User: Which surface of the target does this antibody Fv cover? The target is flagellar FliJ from Listeriaceae.

Target sequence: MHDKDREIDSWNQRLRHVADDQYAKEREIRRQKQLLDEVDFVHNRNNRLFHELGSTWHRDREMAVFLDTQRHEYQRQHFHVVDGMEEEQVRMEREKRALIEKESDYYAARRKVELGGEQV

Starting antibody: VH: EVQLVQSGAEVKKPGSSVKVSCKASGGTLINYIVSWVRQAPGQGLEWMGGIHPMYRIINYAQKFQGRVTITADESTSTAYMELSSLRSEDTAVYYCARTRFATGRGGSWGQGTLVTVSS VL: NFMLTQPHSVSESPGKTVTISCTRSSGDIRYNLFYWYQQRPGSAPTTVIYRRRLRASGVPDRFSGSIDSSSNSASLTISGLKTEDEADYYCQSEDYFTSLSVFGGGTKLTVL

Advisor: It covers two helical stretches. The heavy chain (HC) lies mainly along target Asp37 to His51, and the light chain (LC) runs from around target Phe79 to an acidic patch at Glu86. Numbering is sequential along each chain, and residues without an HC or LC label belong to the target. All structures and binding effects here are a model's predictions, plausible perhaps, but unmeasured.

User: What does HC R100G do?

Advisor: Predicted affinity rises, and this becomes the parent sequence, against which the next step is compared. HC Arg100 packs against Asp40 and forms a salt bridge with it, while glycine only grazes it. Lost contacts hardly explain a gain, but glycine may let the loop settle differently.

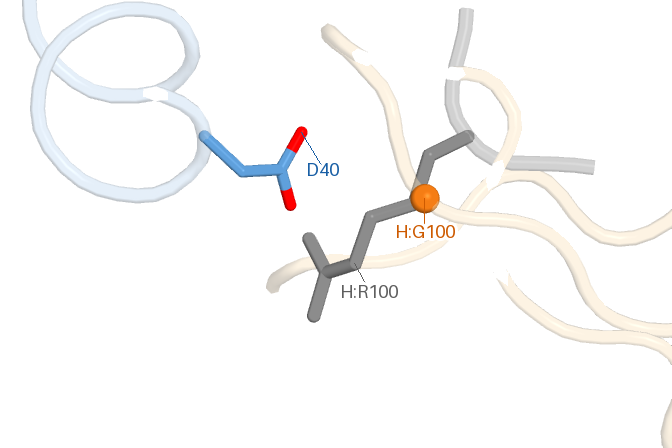
HC R100G beside Asp40, with the old side chain gray, the new orange and target residues blue. The close-ups each come from a single predicted structure, whose polar contacts are dashed; a bond that most other predictions lack is treated as absent in the text.

User: What about HC M54W+Y55T+A102S?

Advisor: The ranking is essentially unchanged, so the parent sequence stays. HC Trp54 gains packing against Phe41 and a backbone hydrogen bond to Arg48. HC Thr55 loses packing against Arg48, and HC Ser102 loses alanine's hold on Asp40 and His43. Gains and losses may cancel.

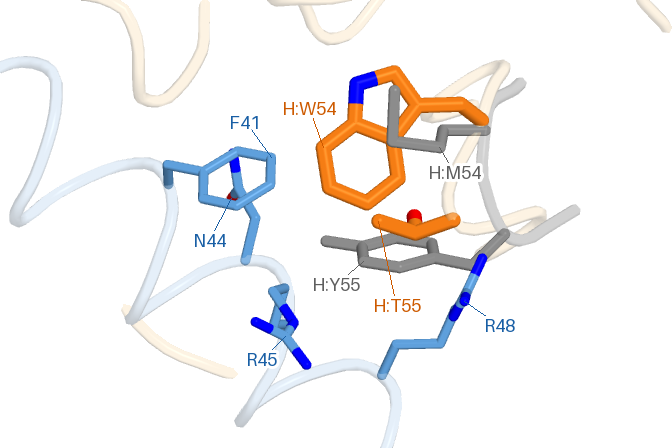
HC M54W+Y55T with Phe41, Asn44, Arg45 and Arg48, the old binder laid onto the new pose.

User: And HC A102R with LC Y31W+L54K?

Advisor: The calculation disfavors it. In the parent sequence, HC Ala102 sits against Asp40 and His43, LC Tyr31 against Phe79 and His80, and LC Leu54 against Glu86 and Gln89. Larger side chains may crowd these sites, but the variant has no reliable pose to check.

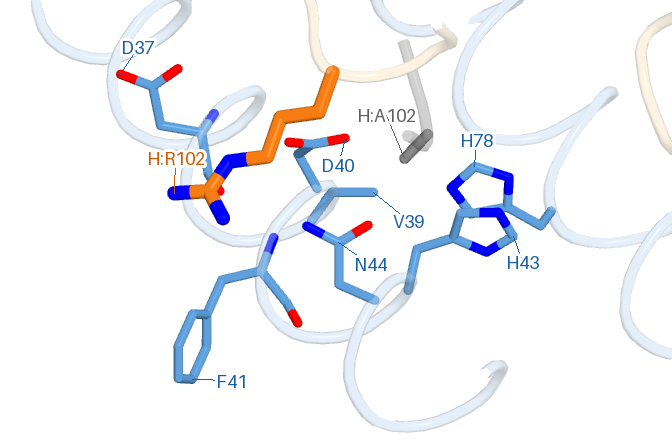
HC A102R laid onto the earlier pose, near Asp40 and His43.

User: How does HC N31R+Y55H with LC R52H fare?

Advisor: It ranks far lower. Beforehand, HC Tyr55 rests against Arg48, while the other two positions only brush the target. The variant cannot be placed with confidence, so the cause stays unclear.

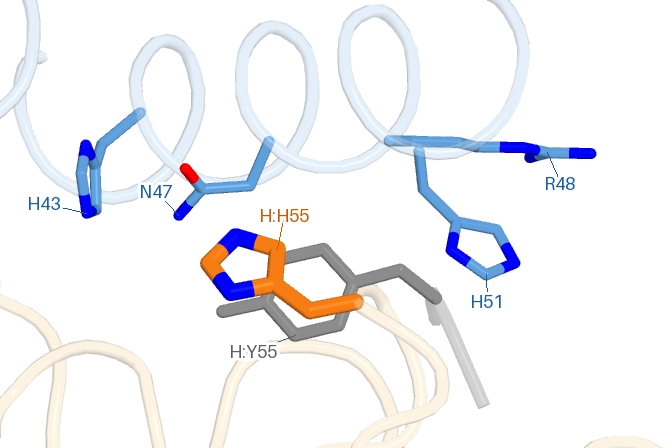
HC Y55H laid onto the earlier pose, near Asn47, Arg48 and His51.

User: What happens with HC I58T+F101A and LC E94R?

Advisor: Predicted affinity rises sharply, and all three replacements carry forward. HC Phe101 lies against Asn44 and bonds to Asp40 through its backbone, whereas alanine scarcely reaches either. Nearby, HC Thr103 gains a hydrogen bond to Asp40, and HC Met54 engages Arg45 and Arg48. Removing the ring may let these neighbors seat better. The other two positions make no steady target contact before or after, but could contribute indirectly.

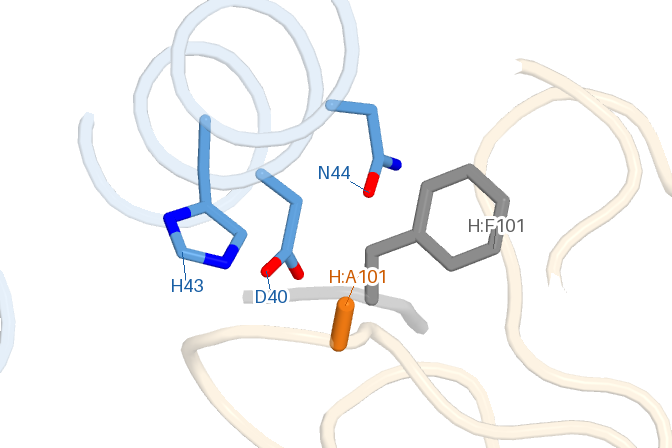
HC F101A with Asp40, His43 and Asn44.

User: And HC I57F+A102D?

Advisor: This pair is predicted to bind far worse. HC Ile57 touches His51, and HC Ala102 meets His43 and makes a backbone hydrogen bond to Asp40. Neither replacement keeps a steady contact. The new aspartate may be repelled by Asp40, though this step does not isolate it.

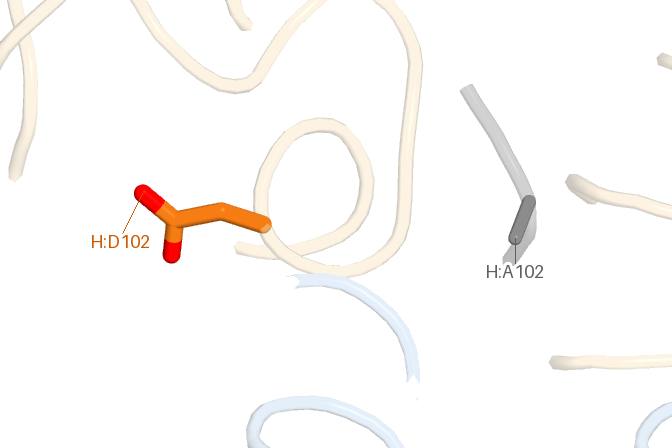
HC A102D, the old binder laid onto the new pose, with no target residue near enough to draw.

User: What comes of HC I33L+I57Q?

Advisor: It ranks higher and becomes the parent sequence. HC position 33 has no steady target contact either way, and HC Gln57 gives up packing against His51. HC Tyr55 now packs there and hydrogen-bonds to Asn47, so the benefit may come through that neighbor.

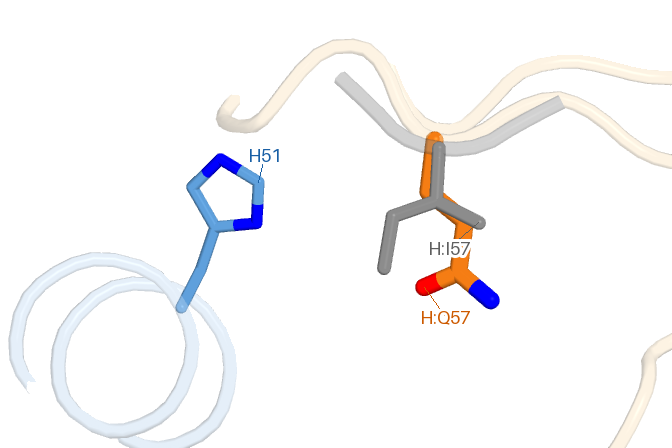
HC I57Q beside His51.

User: How about HC G100Y with LC Y31E?

Advisor: Predicted affinity falls. HC Tyr100 adds packing against Asp40 and Phe41. However, LC Tyr31 covers Arg76, Phe79 and His80 and hydrogen-bonds to His80, while glutamate merely skims Phe79. Losing that aromatic cover is a plausible cost, though bulk at HC position 100 may also hurt.

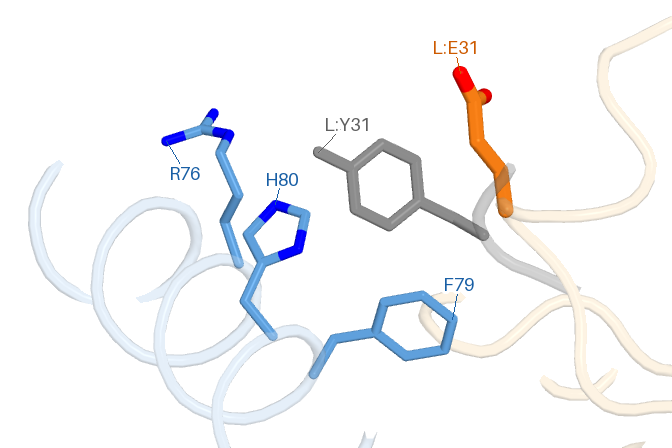
LC Y31E with Arg76, Phe79 and His80.

User: And HC Y55H with LC L33M+F97N?

Advisor: This step is disfavored by the calculation. The pose shifts, and HC His55 contacts Phe41, Asn44 and Arg45 in place of Asn47 and His51. LC Met33 gains packing against Phe79. LC Asn97 trades the ring's contacts with His72 and Arg76 for hydrogen bonds to His43 and Asn47. The new polar contacts apparently fail to make up for the original aromatic ones.

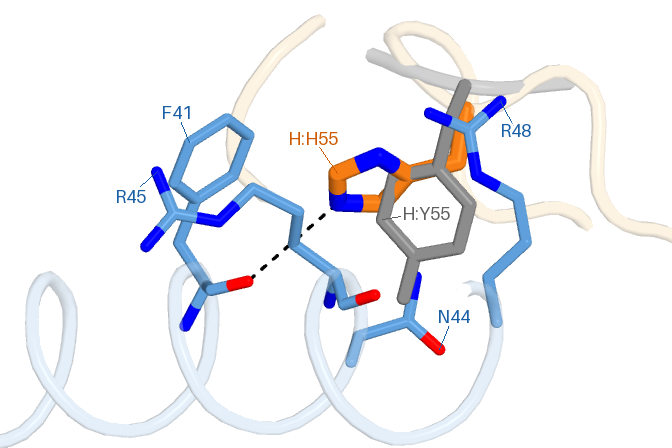
HC Y55H with Phe41, Asn44, Arg45 and Arg48, the old binder laid onto the new pose.

User: What does LC Y96F do alone?

Advisor: Predicted affinity holds about level, and the parent sequence is kept. Removing the hydroxyl costs hydrogen bonds to His43 and His78, but the ring still rests against His43, Gln75 and Phe79. Those bonds seem to add little overall.

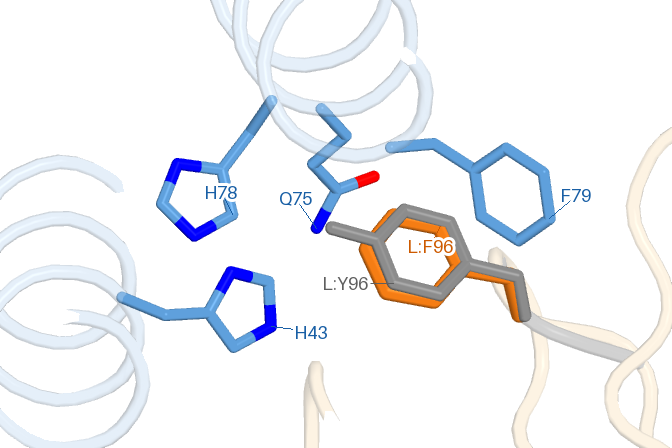
LC Y96F with His43, Gln75, His78 and Phe79.

User: What about HC N31R with LC F97L?

Advisor: The calculation strongly disfavors it. In a shifted pose, HC Arg31 forms a salt bridge with Glu38, replacing a backbone bond to Asn44. LC Leu97 leaves the His72, Gln75 and Arg76 patch, and HC Met54 loses its packing. Either replacement could drive the shift.

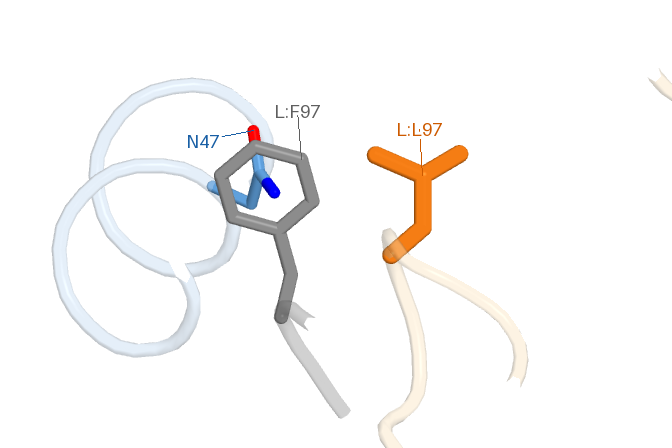
LC F97L near Asn47, the old binder laid onto the new pose.

User: And HC A101V with LC R51N?

Advisor: It is predicted to bind worse. HC Val101 gains contact with His43, but LC Asn51 loses arginine's salt bridges to Asp83 and Glu86 and its hydrogen bond to the Phe79 backbone. A short, neutral side chain probably suits this acidic patch poorly, and valine's bulk may add to the cost.

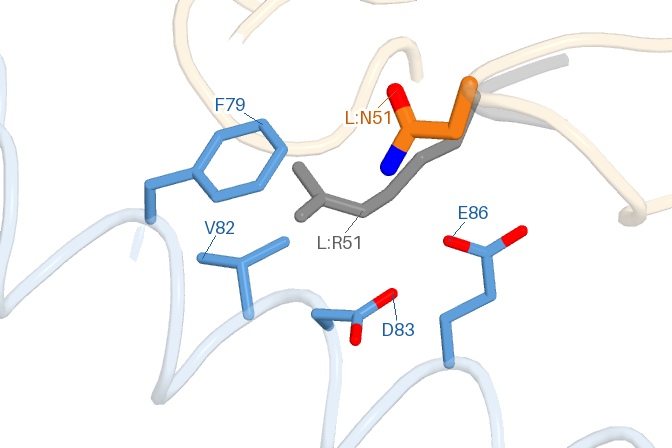
LC R51N with Phe79, Val82, Asp83 and Glu86.

User: How does LC R53L+L54V+Y96W compare?

Advisor: It ranks lower. LC Leu53 keeps a backbone bond to Glu86 but loses the salt bridges to Glu86 and Glu87, and LC Val54 no longer reaches Gln89. LC Trp96 retains the ring packing, which suggests that the cost lies around the acidic patch.

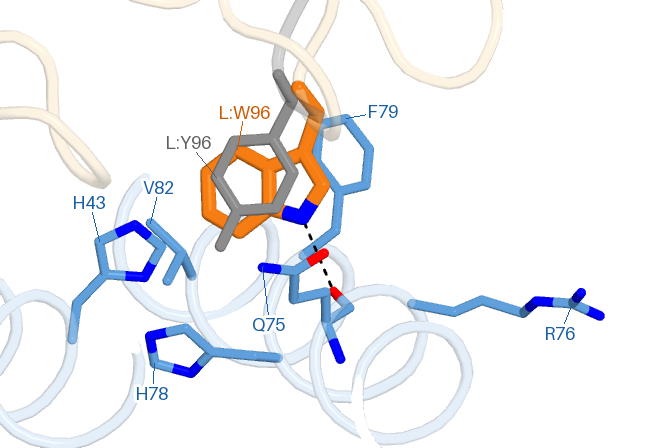
LC Y96W with His43, Gln75, His78 and Phe79.

User: What follows from HC Q57I+A101F?

Advisor: Predicted affinity falls steeply. HC position 57 has no steady contact in either form. HC Phe101 presses against His43, which alanine only brushes, while HC Met54 loses Arg45 and HC Tyr55 loses His51. Again, bulk at HC position 101 may unseat its neighbors.

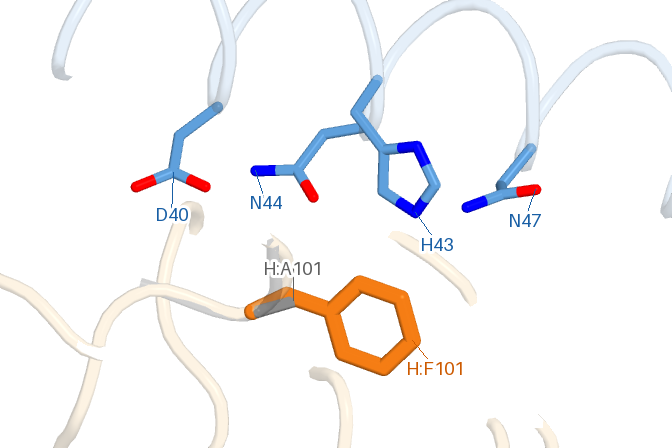
HC A101F with Asp40, His43, Asn44 and Asn47.

User: And HC Y55A?

Advisor: The variant is predicted to bind worse. Tyrosine hydrogen-bonds to Asn47 and spreads across Asn47, Arg48 and His51, which alanine hardly reaches. As a lone replacement, this points to a real role for that side chain in the model.

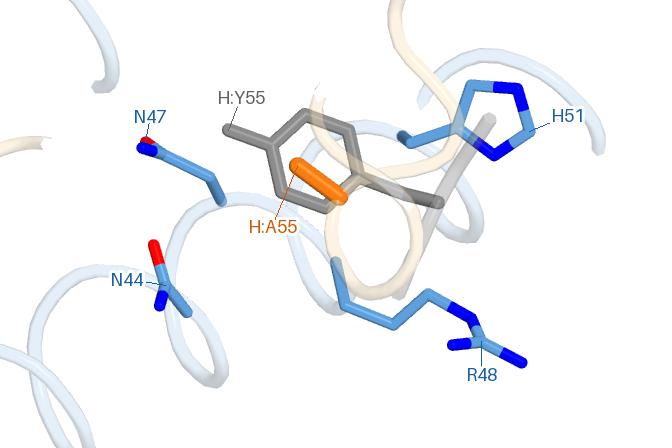
HC Y55A with Asn44, Asn47, Arg48 and His51.

User: What about HC N31G?

Advisor: It ranks about the same, so the parent sequence stands. The hydrogen bond to Asn44 comes from the binder's backbone, and glycine preserves it.

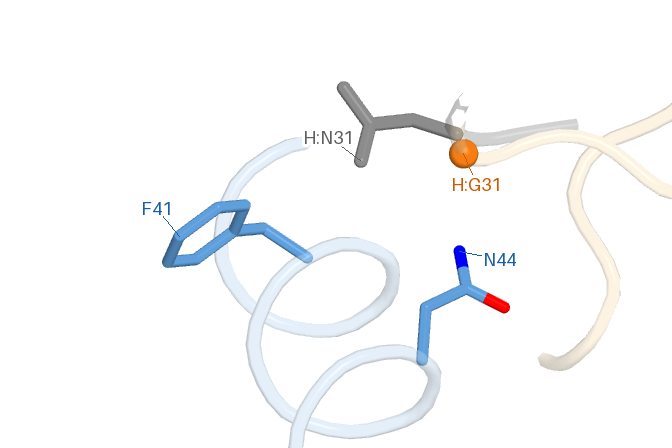
HC N31G with Phe41 and Asn44.

User: Which design ranks highest overall?

Advisor: The one carrying HC I33L+I57Q+I58T+R100G+F101A and LC E94R. It is predicted to bind far better than the start, with a confidently modelled interface.

Its sequence: VH: EVQLVQSGAEVKKPGSSVKVSCKASGGTLINYLVSWVRQAPGQGLEWMGGIHPMYRQTNYAQKFQGRVTITADESTSTAYMELSSLRSEDTAVYYCARTGAATGRGGSWGQGTLVTVSS VL: NFMLTQPHSVSESPGKTVTISCTRSSGDIRYNLFYWYQQRPGSAPTTVIYRRRLRASGVPDRFSGSIDSSSNSASLTISGLKTEDEADYYCQSRDYFTSLSVFGGGTKLTVL

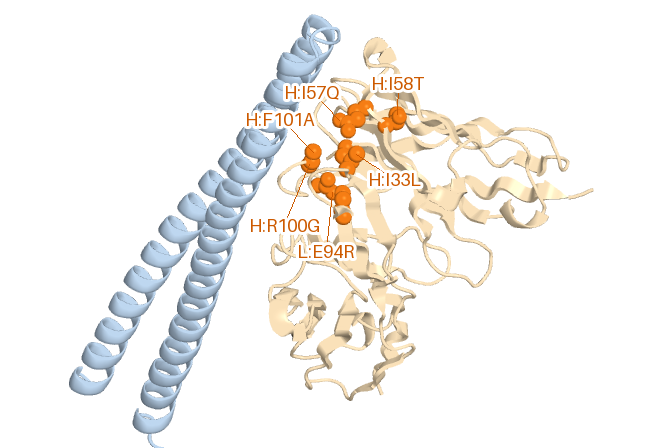
The whole complex, with the target pale blue, the binder pale orange and side chains that differ from the start as orange spheres.

User: What does this target want from a binder?

Advisor: Near Asp40 and His43, the predictions favor small residues, HC Gly100, HC Ala101 and HC Ala102, with HC Thr103 bonding to Asp40 and HC Arg105 pairing with Asp37. Further along, they favor HC Met54 and HC Tyr55 lying across Asn44 to His51.

On the other helical stretch, they favor aromatic rings at LC positions 31, 96 and 97 over His72 to His80, and arginines at LC positions 51 and 53 facing Asp83, Glu86 and Glu87. The LC Tyr96 hydroxyl and HC Asn31 side chain appear dispensable.

They disfavor trimming HC Tyr55 to alanine. Less certainly, since the evidence comes from combined replacements, they also disfavor bulk at HC position 101, charge at HC position 102, arginine at HC position 31, and removing those LC rings or salt bridges.